Scientist: The target is a DUF2505 family protein: MKIPSITFKAPEPELKVIKSVTVYISEKHSEMIIAPISKEPKDSYHYEQKDCEIIDLTSSTEIIGEAIKRNFNKFDIKEKKEGMGKKSDWPALKVSKEKSGRGFEEKYRRISIRGITDRNSTLKIETVMNLPIGIELTSTISAHCEPSELGNRILKIYRSEITERK

The starting binder is a nanobody: QVQLQESGGGLVQAGGSLRLSCAASGSILRFWYMGWYRQAPGKQRELVAVIDLSLINYADSVKGRFTISRDNAKNTVYLQMDSLRPEDTAVYYCNAGPGHYYGGGYWGQGTQVTVSS

Predicted structure:
């Protein structure tokens, strides 16, 4: 029997990080904007990647779920590019139908989708409703769920927030 | 106009504690994140802590000693600073914003924290 050398190259350490993706929904504009997220390697900064995906809000829950999963999987650790310190440096805003941060905040509801642990096998879906009261709405879902289940959950969370408005 | 106002800074001996508060006022805004940065003389401003829904991150230098918390109903963020060290001496700035650009939103004027030997 040939005993192989035990000095094979060890696997690269896996970077253990909680991944996320941000979703913005506007009923008025009938659209969902999905922003992939990057983490700055030296700091705790998270920021939106440039290439957000826009989905018509009337799309099937399967299409919505697939888009969210696709953009969640774009999460990376990447140094933020220079020149983006101003309020106009907001990729989701730039592709939206609003011209200002205030207008964007007023017409779009942010929903955050994040791993619960750095294994990212279970996702927490969160939003804040009824500001300034600040009621948080949270749901959990398997990262391995069917796309239609994710899409359905996102829309349910969004519509629940609407029914509790002022 | 949005205004962020820090309070709670001061002079404290090493090993002591301080609690910073930052309240937002002005036009109605939804802050998706709130956080604390600090800048010592001659150094770059650095992130201390951020809270964004259930996401809470700390700079490594403060983990286990500092605790960030938030009261959404009051648009207020807090920083409980325990086991303070002389190297924590800095101006502490509140930061809050509507997007995912931590450090890209609105800033307070800062509050001085001085930790004596």
């Amino acid at each position: 029997m040939k005993i192989p050398s035990i000095t094979f190259k060890a696997p690269e350490p896996e970077l253990k990080v909680i991944k996320s993706v941000t979703v913005y929904i506007s009923e008025k504009h009938s659209e969902m904007i999905i922003a992939p997220i990057s983490k700055e390697p030296k700091d705790s900064y998270h920021y939106e990647q440039k290439d957000c995906e826009i989905i018509d809000l009337t799309s099937s829950t399967e299409i919505i779920g697939e888009a969210i999963k696709r953009n969640f999987n774009k999460f990376d650790i990447k140094e933020k590019k220079e020149g983006m310190g101003k309020k106009s440096d907001w990729p989701a805003l730039k592709v939206s139908k609003e011209k200002s941060g205030r207008g964007f905040e007023e017409k779009y509801r942010r929903i955050s989708i994040r791993g619960i642990t750095d294994r990212n096998s279970t996702l927490k879906i969160e939003t804040v409703m009824n500001l300034p009261i600040g009621i948080e709405l949270t749901s959990t879902i398997s990262a391995h769920c069917e796309p239609s289940e994710l899409g359905n959950r996102i829309l349910k969370i969004y519509r629940s927030e609407i029914t509790e408005r002022k | 106009q949005v205004q962020l106002q820090e309070s709670g800074g001061g002079l404290v001996q090493a090993g002591g504690s301080l609690r910073l508060s930052c309240a937002a006022s002005g036009s109605i805004l939804r802050f998706w994140y709130m956080g604390w940065y600090r800048q010592a003389p001659g150094k770059q401003r650095e992130l201390v802590a951020v809270i964004d829904l259930s996401l809470i991150n700390y700079a490594d230098s403060v983990k286990g000693r500092f605790t960030i918390s938030r009261d959404n109903a009051k648009n207020t963020v807090y920083l409980q600073m325990d086991s303070l060290r002389p190297e924590d001496t800095a101006v502490y700035y509140c930061n809050a914003g509507p997007g995912h650009y931590y450090g890209g939103g609105y800033w307070g004027q800062g509050t001085q924290v001085t930790v004596s030997s």

All structures and binding outcomes here come from computation, and none is measured.

Numbering the nanobody sequentially, the first trial is Arg30Asn/Pro98Val/Tyr101Lys. Its Arg30, in CDR1, touches the target's Leu131. In CDR3, Pro98 meets target Trp90 and Glu105, and Tyr101 meets Tyr47. Gain or loss?

Colleague: A predicted loss, with no reliable placement on the target. Three contacting side chains change together, so none can be singled out.

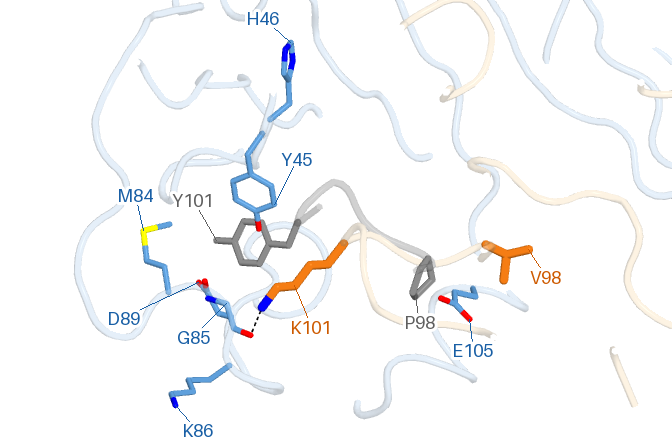
Tyr101Lys and Pro98Val near target Tyr45, Asp89 and Glu105, with old side chains gray, new ones orange and target residues blue. Here and below, any dashes link polar atoms that lie close in one sampled model; the text follows the consensus of the predictions, so the two can differ.

Scientist: Binder Leu53, in CDR2, lies against target Glu126, and Tyr102 against Tyr45 and His46. Is Leu53Phe/Tyr101Asn/Tyr102Pro predicted to bind better?

Colleague: No, predicted binding stays about the same. The binder shifts, Phe53 adds target Ser112, Thr127 and Glu136, and Asn101 hydrogen-bonds to the Asp89 backbone. Pro102 keeps only Tyr45, so gains and losses may cancel.

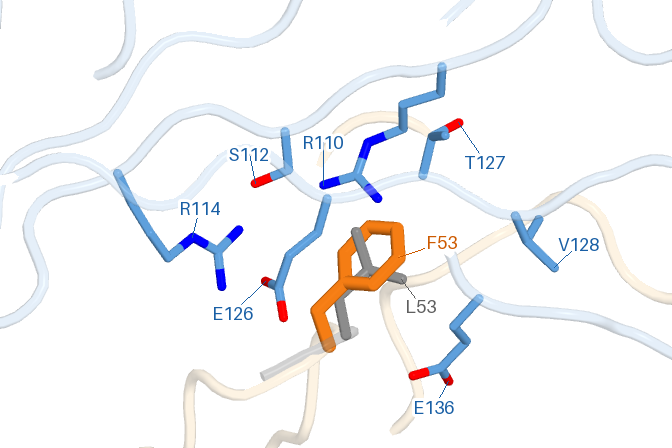
Leu53Phe beside target Ser112, Glu126, Thr127 and Glu136.

Scientist: In CDR2, Asp52 forms a salt bridge with target Arg110 and a backbone hydrogen bond with Arg114. Binder Gly99 and Tyr106 make no lasting contact. Does Asp52Thr/Gly99Ser/Tyr106Asn improve computed affinity?

Colleague: No, predicted affinity falls sharply, and no dependable pose emerges. Removing a negative charge beside two target arginines is a plausible cause.

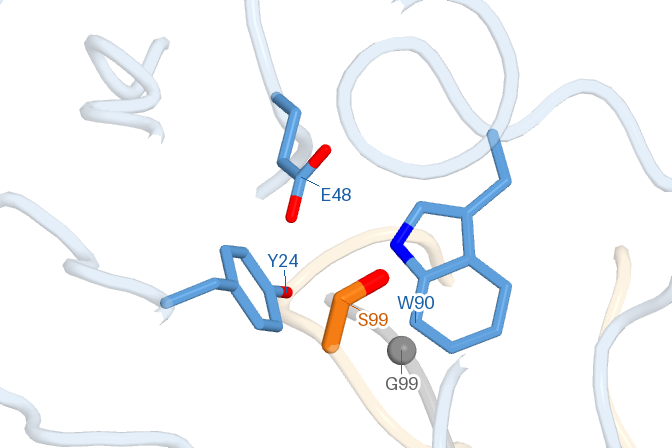
Gly99Ser near target Tyr24, Glu48 and Trp90.

Scientist: Consider Leu29Thr/Tyr101His. Binder Leu29 grazes target Leu131, while Tyr101 rests on Tyr47. Does it raise, lower or preserve modelled binding?

Colleague: It lowers predicted binding. Thr29 has no stable contact, and His101 moves to target Asp89 and Trp90. Both replacements are more polar, which may weaken packing.

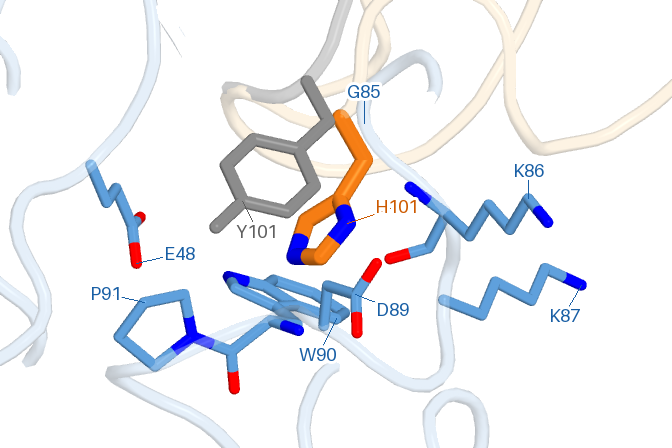
Tyr101His beside target Asp89 and Trp90.

Scientist: Would Leu53Ala/Leu55Asp/Tyr101Pro be a gain or a loss? The old residues touch target Glu126, Arg114 and Tyr47, respectively.

Colleague: A large predicted loss, without a convincing pose. Aspartate might seem suited to Arg114, but leucine can cover the hydrocarbon part of an arginine. Shrinking three side chains probably sacrifices too much packing.

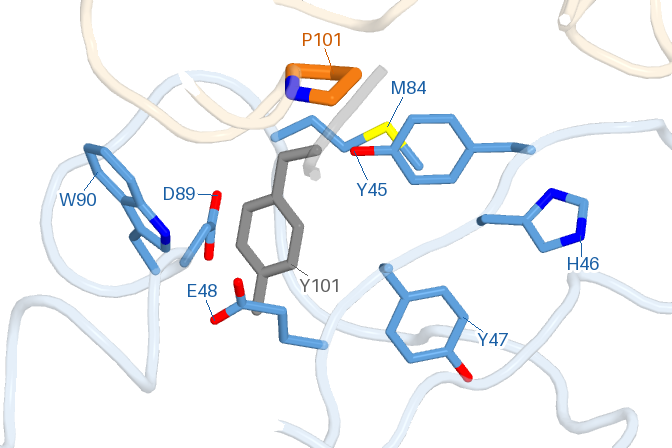
Tyr101Pro near target Tyr45, Tyr47 and Trp90.

Scientist: Is Arg30Ser/Trp32Gln/Leu53Trp expected to bind better? Arg30 touches target Leu131 and Leu53 touches Glu126, while Trp32, in CDR1, has no consistent partner.

Colleague: No, it is predicted to bind far worse, and its placement is uncertain. Trp53 might crowd the interface, or Trp32 might support the binder's loops; the contacts don't settle it.

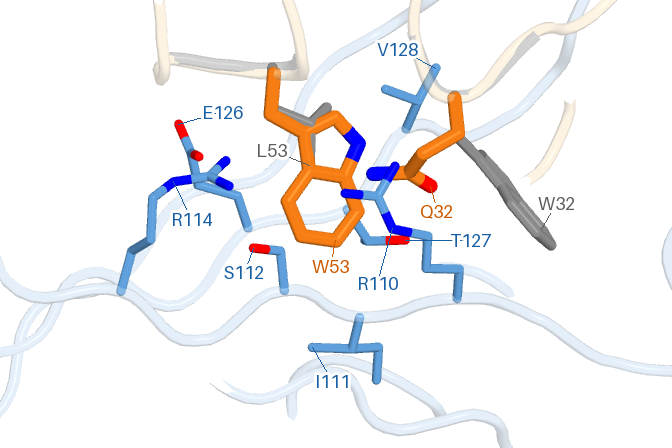
Leu53Trp and Trp32Gln, overlaid on the earlier pose, near target Arg110, Ser112 and Glu126.

Scientist: Binder Ser54 hydrogen-bonds to target Glu126 through side chain and backbone, while Arg30 meets Leu131 and Leu55 meets Arg114. Is Arg30Glu/Ser54His/Leu55Val a predicted affinity gain?

Colleague: No, modelled affinity drops steeply, with no trustworthy pose. Histidine may not fit where the small serine bonds, though the charge reversal and shorter valine could also contribute.

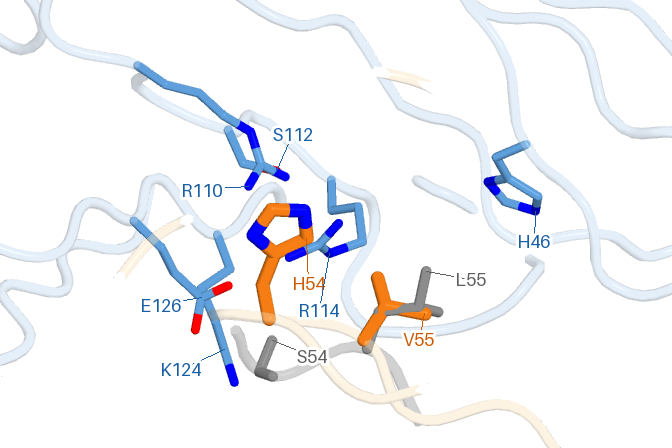
Ser54His and Leu55Val, overlaid on the earlier pose, near target Arg114 and Glu126.

Scientist: Consider Arg30Asp/Leu55Glu/Pro98Thr, replacing residues that touch target Leu131, Arg114, and Trp90 with Glu105. What happens to computed binding?

Colleague: Predicted binding falls a long way, and the complex is poorly defined. Again, an acid at binder position 55 doesn't rescue the combination, despite Arg114 nearby.

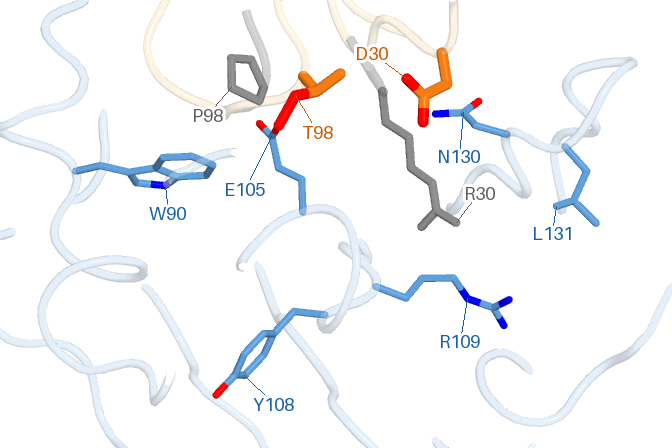
Arg30Asp and Pro98Thr near target Trp90, Glu105 and Leu131.

Scientist: Gain or loss for Ser54Ala/Pro98Asp/Tyr102Asn? Ser54 bonds to target Glu126, Pro98 meets Trp90 and Glu105, and Tyr102 covers Tyr45 and His46.

Colleague: A large predicted loss, with no credible pose. Alanine lacks serine's hydroxyl, and Asp98 could repel target Glu105. The starting design is still the current lead.

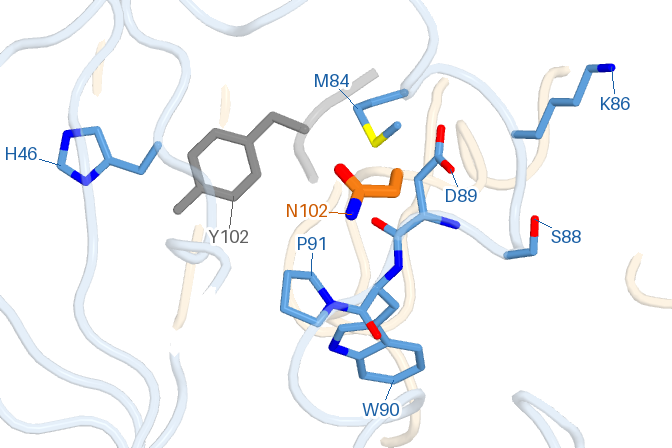
Tyr102Asn, overlaid on the earlier pose, near target His46, Met84 and Trp90.

Scientist: In CDR3, Pro98 touches target Trp90 and Glu105, Gly99 has no regular partner, and His100 meets Glu48. Is Pro98Asn/Gly99Trp/His100Gly predicted to bind better?

Colleague: Yes, predicted binding goes up, making this the current lead. The pose shifts: Asn98 hydrogen-bonds to target Glu105, while Trp99 lies against Trp90 and makes a backbone hydrogen bond with Arg110. Binder Tyr101 leaves Tyr47. Gly100 makes only glancing contacts and may give the loop room to settle.

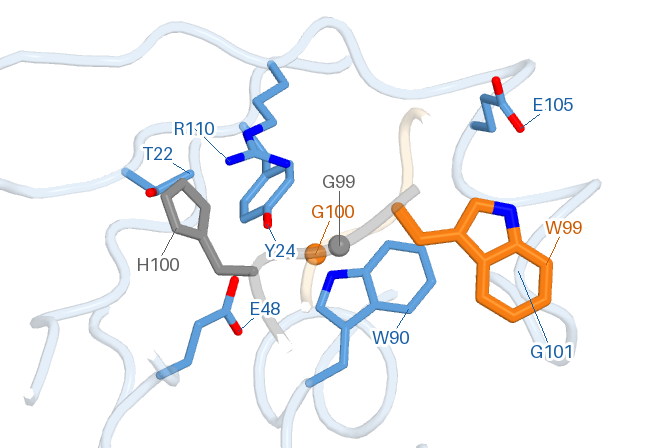
His100Gly and Gly99Trp near target Glu48, Trp90 and Arg110.

Scientist: In that lead, Ser27 brushes target Asn130, and Trp32 now spans Arg110, Ile111, Ser112, Thr127 and Val128. Does Ser27Thr/Trp32Glu improve modelled affinity?

Colleague: No, it reduces predicted affinity. Thr27 makes no lasting contact. Glu32 gains a salt bridge to target Arg110 but otherwise keeps only Val128, suggesting that broad aromatic coverage is worth more here than a charge pair.

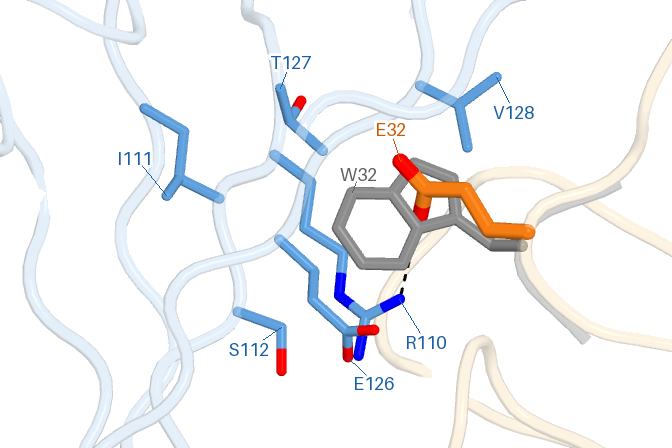
Trp32Glu near target Arg110, Ser112 and Val128.

Scientist: Consider Ser54His/Leu55Phe/Gly100Asn. Ser54 bonds to target Glu126, Leu55 touches Ile18 and Arg114, and Gly100 skims residues including Glu48 and Trp90. Is binding expected to rise, fall or hold?

Colleague: It falls heavily in the prediction, leaving no reliable pose. All three side chains grow, so crowding is a reasonable guess.

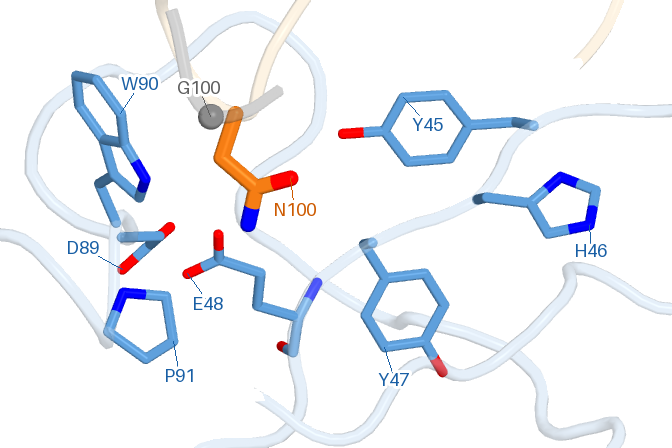
Gly100Asn near target Glu48, Asp89 and Trp90.

Scientist: Binder Asn57, in CDR2, touches target Ser44, and Tyr101 now lies along Gly85, Lys86, Asp89 and Trp90. Is Asn57Asp/Tyr101Phe a gain or a loss?

Colleague: A predicted gain, and both changes enter the current lead. Asp57 keeps target Ser44, and Phe101 keeps Gly85, Lys86 and Trp90. The ring's hydroxyl seems dispensable, but these similar contacts don't explain the improvement.

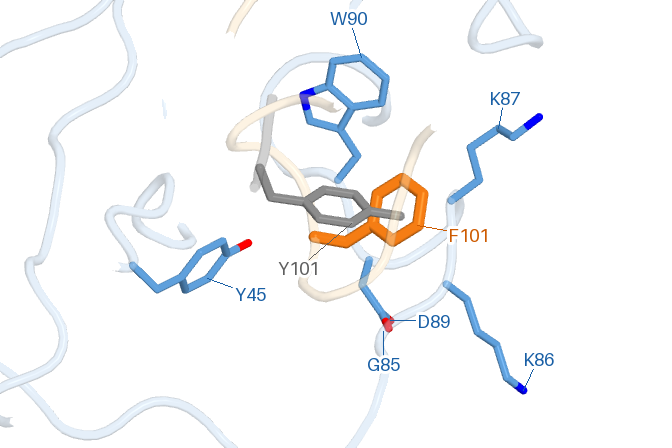
Tyr101Phe, with the old binder overlaid on the new pose, near target Gly85, Lys86 and Trp90.

Scientist: Is Leu53Gln/Asp57Tyr/Gly100Thr expected to bind better? Leu53 now touches target Glu126, Thr127 and Glu136, Asp57 meets Ser44, and Gly100 grazes Glu48 and Trp90.

Colleague: No, predicted binding is much worse, with no settled placement. This again puts a side chain on binder position 100, where space may be short, though bulky Tyr57 is also suspect.

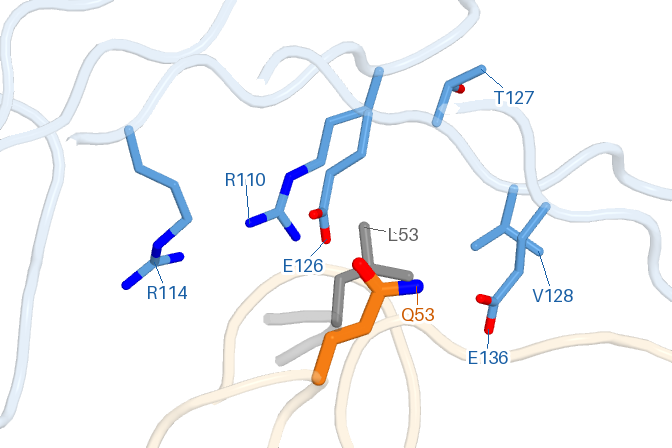
Leu53Gln near target Glu126, Thr127 and Glu136.

Scientist: Is Leu29Ile/Leu53Gly a gain in computed affinity? Leu29 has no steady partner, while Leu53 has those three target contacts.

Colleague: No, predicted affinity is essentially unchanged, and the current lead stands. Ile29 stays unengaged and Gly53 just brushes target Glu126. The leucine at 53 apparently contributes little.

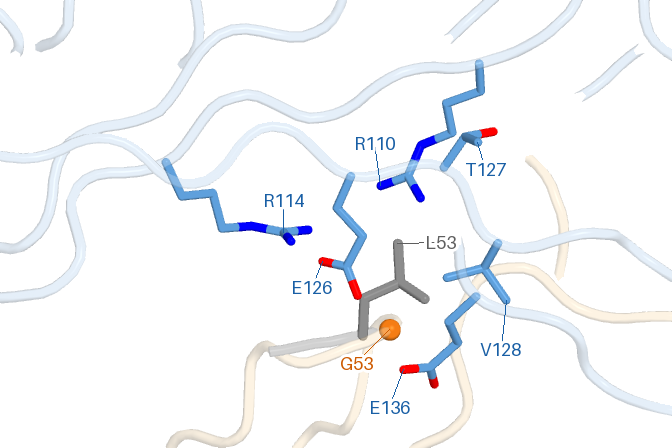
Leu53Gly near target Glu126, Thr127 and Glu136.

Scientist: Consider Leu53Phe/Tyr58Ile/Tyr102Asn. Besides Leu53's contacts, binder Tyr58 skims target Ser44, and Tyr102 rests on Tyr45 with a backbone hydrogen bond. Raised, lowered or preserved?

Colleague: Predicted binding is lowered. Phe53 adds target Ser112, and Ile58 still skims Ser44. Asn102 keeps the hydrogen bond but loses the packing, and binder Trp32 leaves target Arg110. Those losses may outweigh the additions.

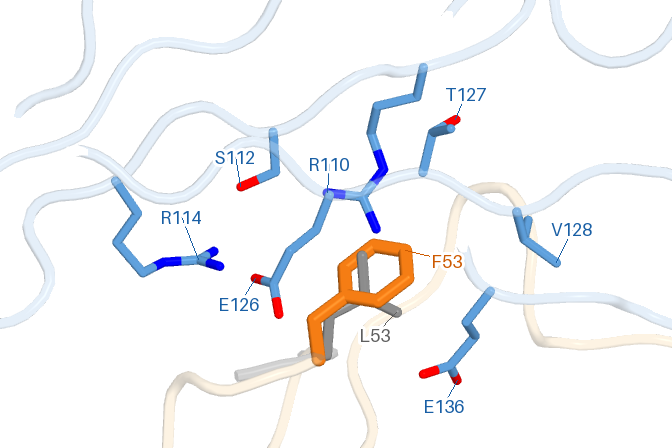
Leu53Phe beside target Ser112, Glu126 and Glu136.

Scientist: In the current lead, Trp32 touches target Tyr24, Trp90 and Arg110, Asp52 pairs with Arg110 and Arg114, and Trp99 now lacks a steady contact. Gain or loss for Trp32Phe/Asp52Glu/Trp99Tyr?

Colleague: A predicted gain, so all three carry forward. Phe32 meets target Arg110 and Ser112, and Glu52 pairs with Arg114. Tyr99 lies against Lys87 and Trp90 and makes a backbone hydrogen bond with Arg110. Binder Arg70 also gains a salt bridge to target Glu136. Keeping each residue's character while adjusting its size may improve the fit.

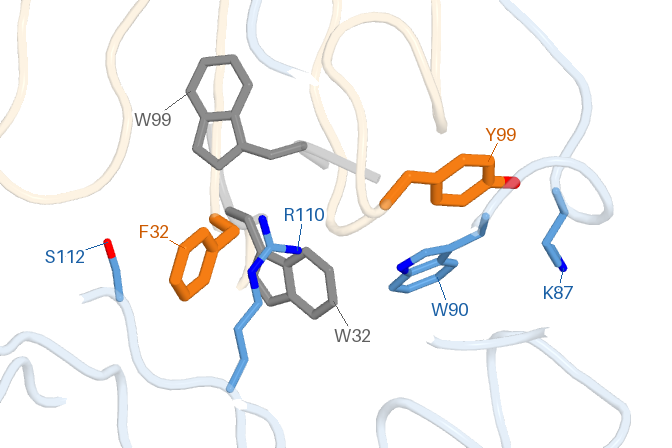
Trp99Tyr and Trp32Phe, with the old binder overlaid on the new pose, near target Lys87, Trp90, Arg110 and Ser112.

Scientist: Is Phe32Trp/Tyr58Asp/Tyr102His predicted to bind better? Phe32 touches target Arg110 and Ser112, Tyr58 grazes Asp43 and Ser44, and Tyr102 runs along Ser44, Tyr45 and His46, with backbone hydrogen bonds.

Colleague: Yes, predicted binding improves, and this becomes the current lead. Trp32 adds target Ile111 and Thr127, while Asp58 only brushes Ser44. His102 still lies against Tyr45 and His46 and adds hydrogen bonds to the Ser44 and His46 backbone. Wider coverage and extra bonds could both help.

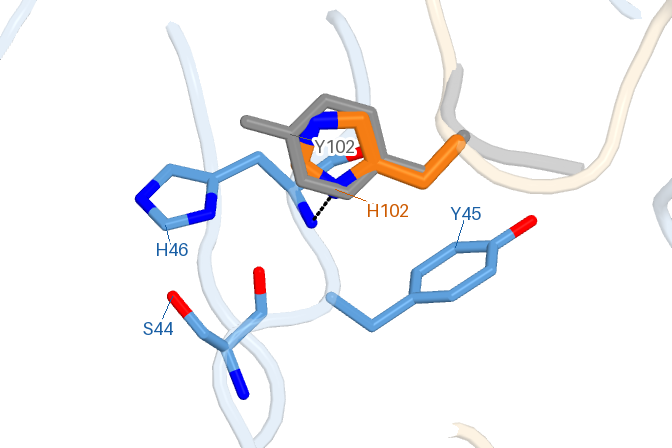
Tyr102His beside target Ser44, Tyr45 and His46.

Scientist: Which design is best overall?

Colleague: That last one, predicted to bind far better than the start, with a confidently modelled interface: QVQLQESGGGLVQAGGSLRLSCAASGSILRFWYMGWYRQAPGKQRELVAVIELSLIDDADSVKGRFTISRDNAKNTVYLQMDSLRPEDTAVYYCNAGNYGFHGGGYWGQGTQVTVSS

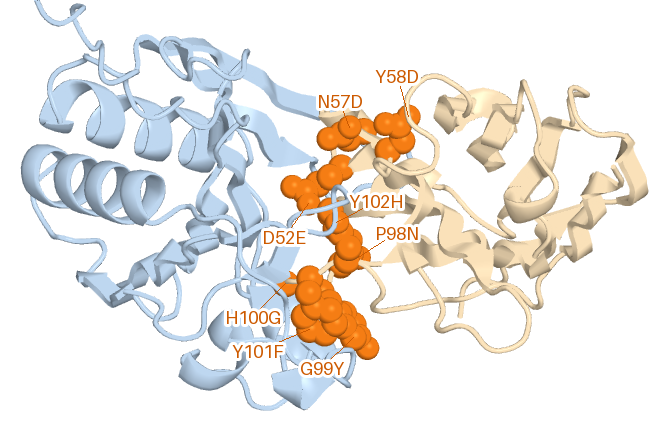
The final complex, target pale blue and binder pale orange, with side chains that differ from the start as orange spheres.

Scientist: What does this target want from a binder?

Colleague: The predictions favor rings at several binder positions: Trp32 across target Arg110 to Ser112, Tyr99 and Phe101 around target Trp90, and His102 along target Ser44 to His46. They favor Asn98 and Gly100 for backbone hydrogen bonds with target Arg110 and Glu48.

In CDR2, they favor an acid at 52 and leucine at 55, both facing target Arg114, a small hydroxyl at 54 for Glu126, and aspartate at 57 for Ser44. Position 53 is more forgiving. Framework Leu47, Asp60 and Arg70 add support.

They argue against trading the ring at 32 for a charge, removing the acid at 52, replacing Ser54 or Leu55, and adding a side chain back at 100. Because every trial combines changes, each preference remains an inference.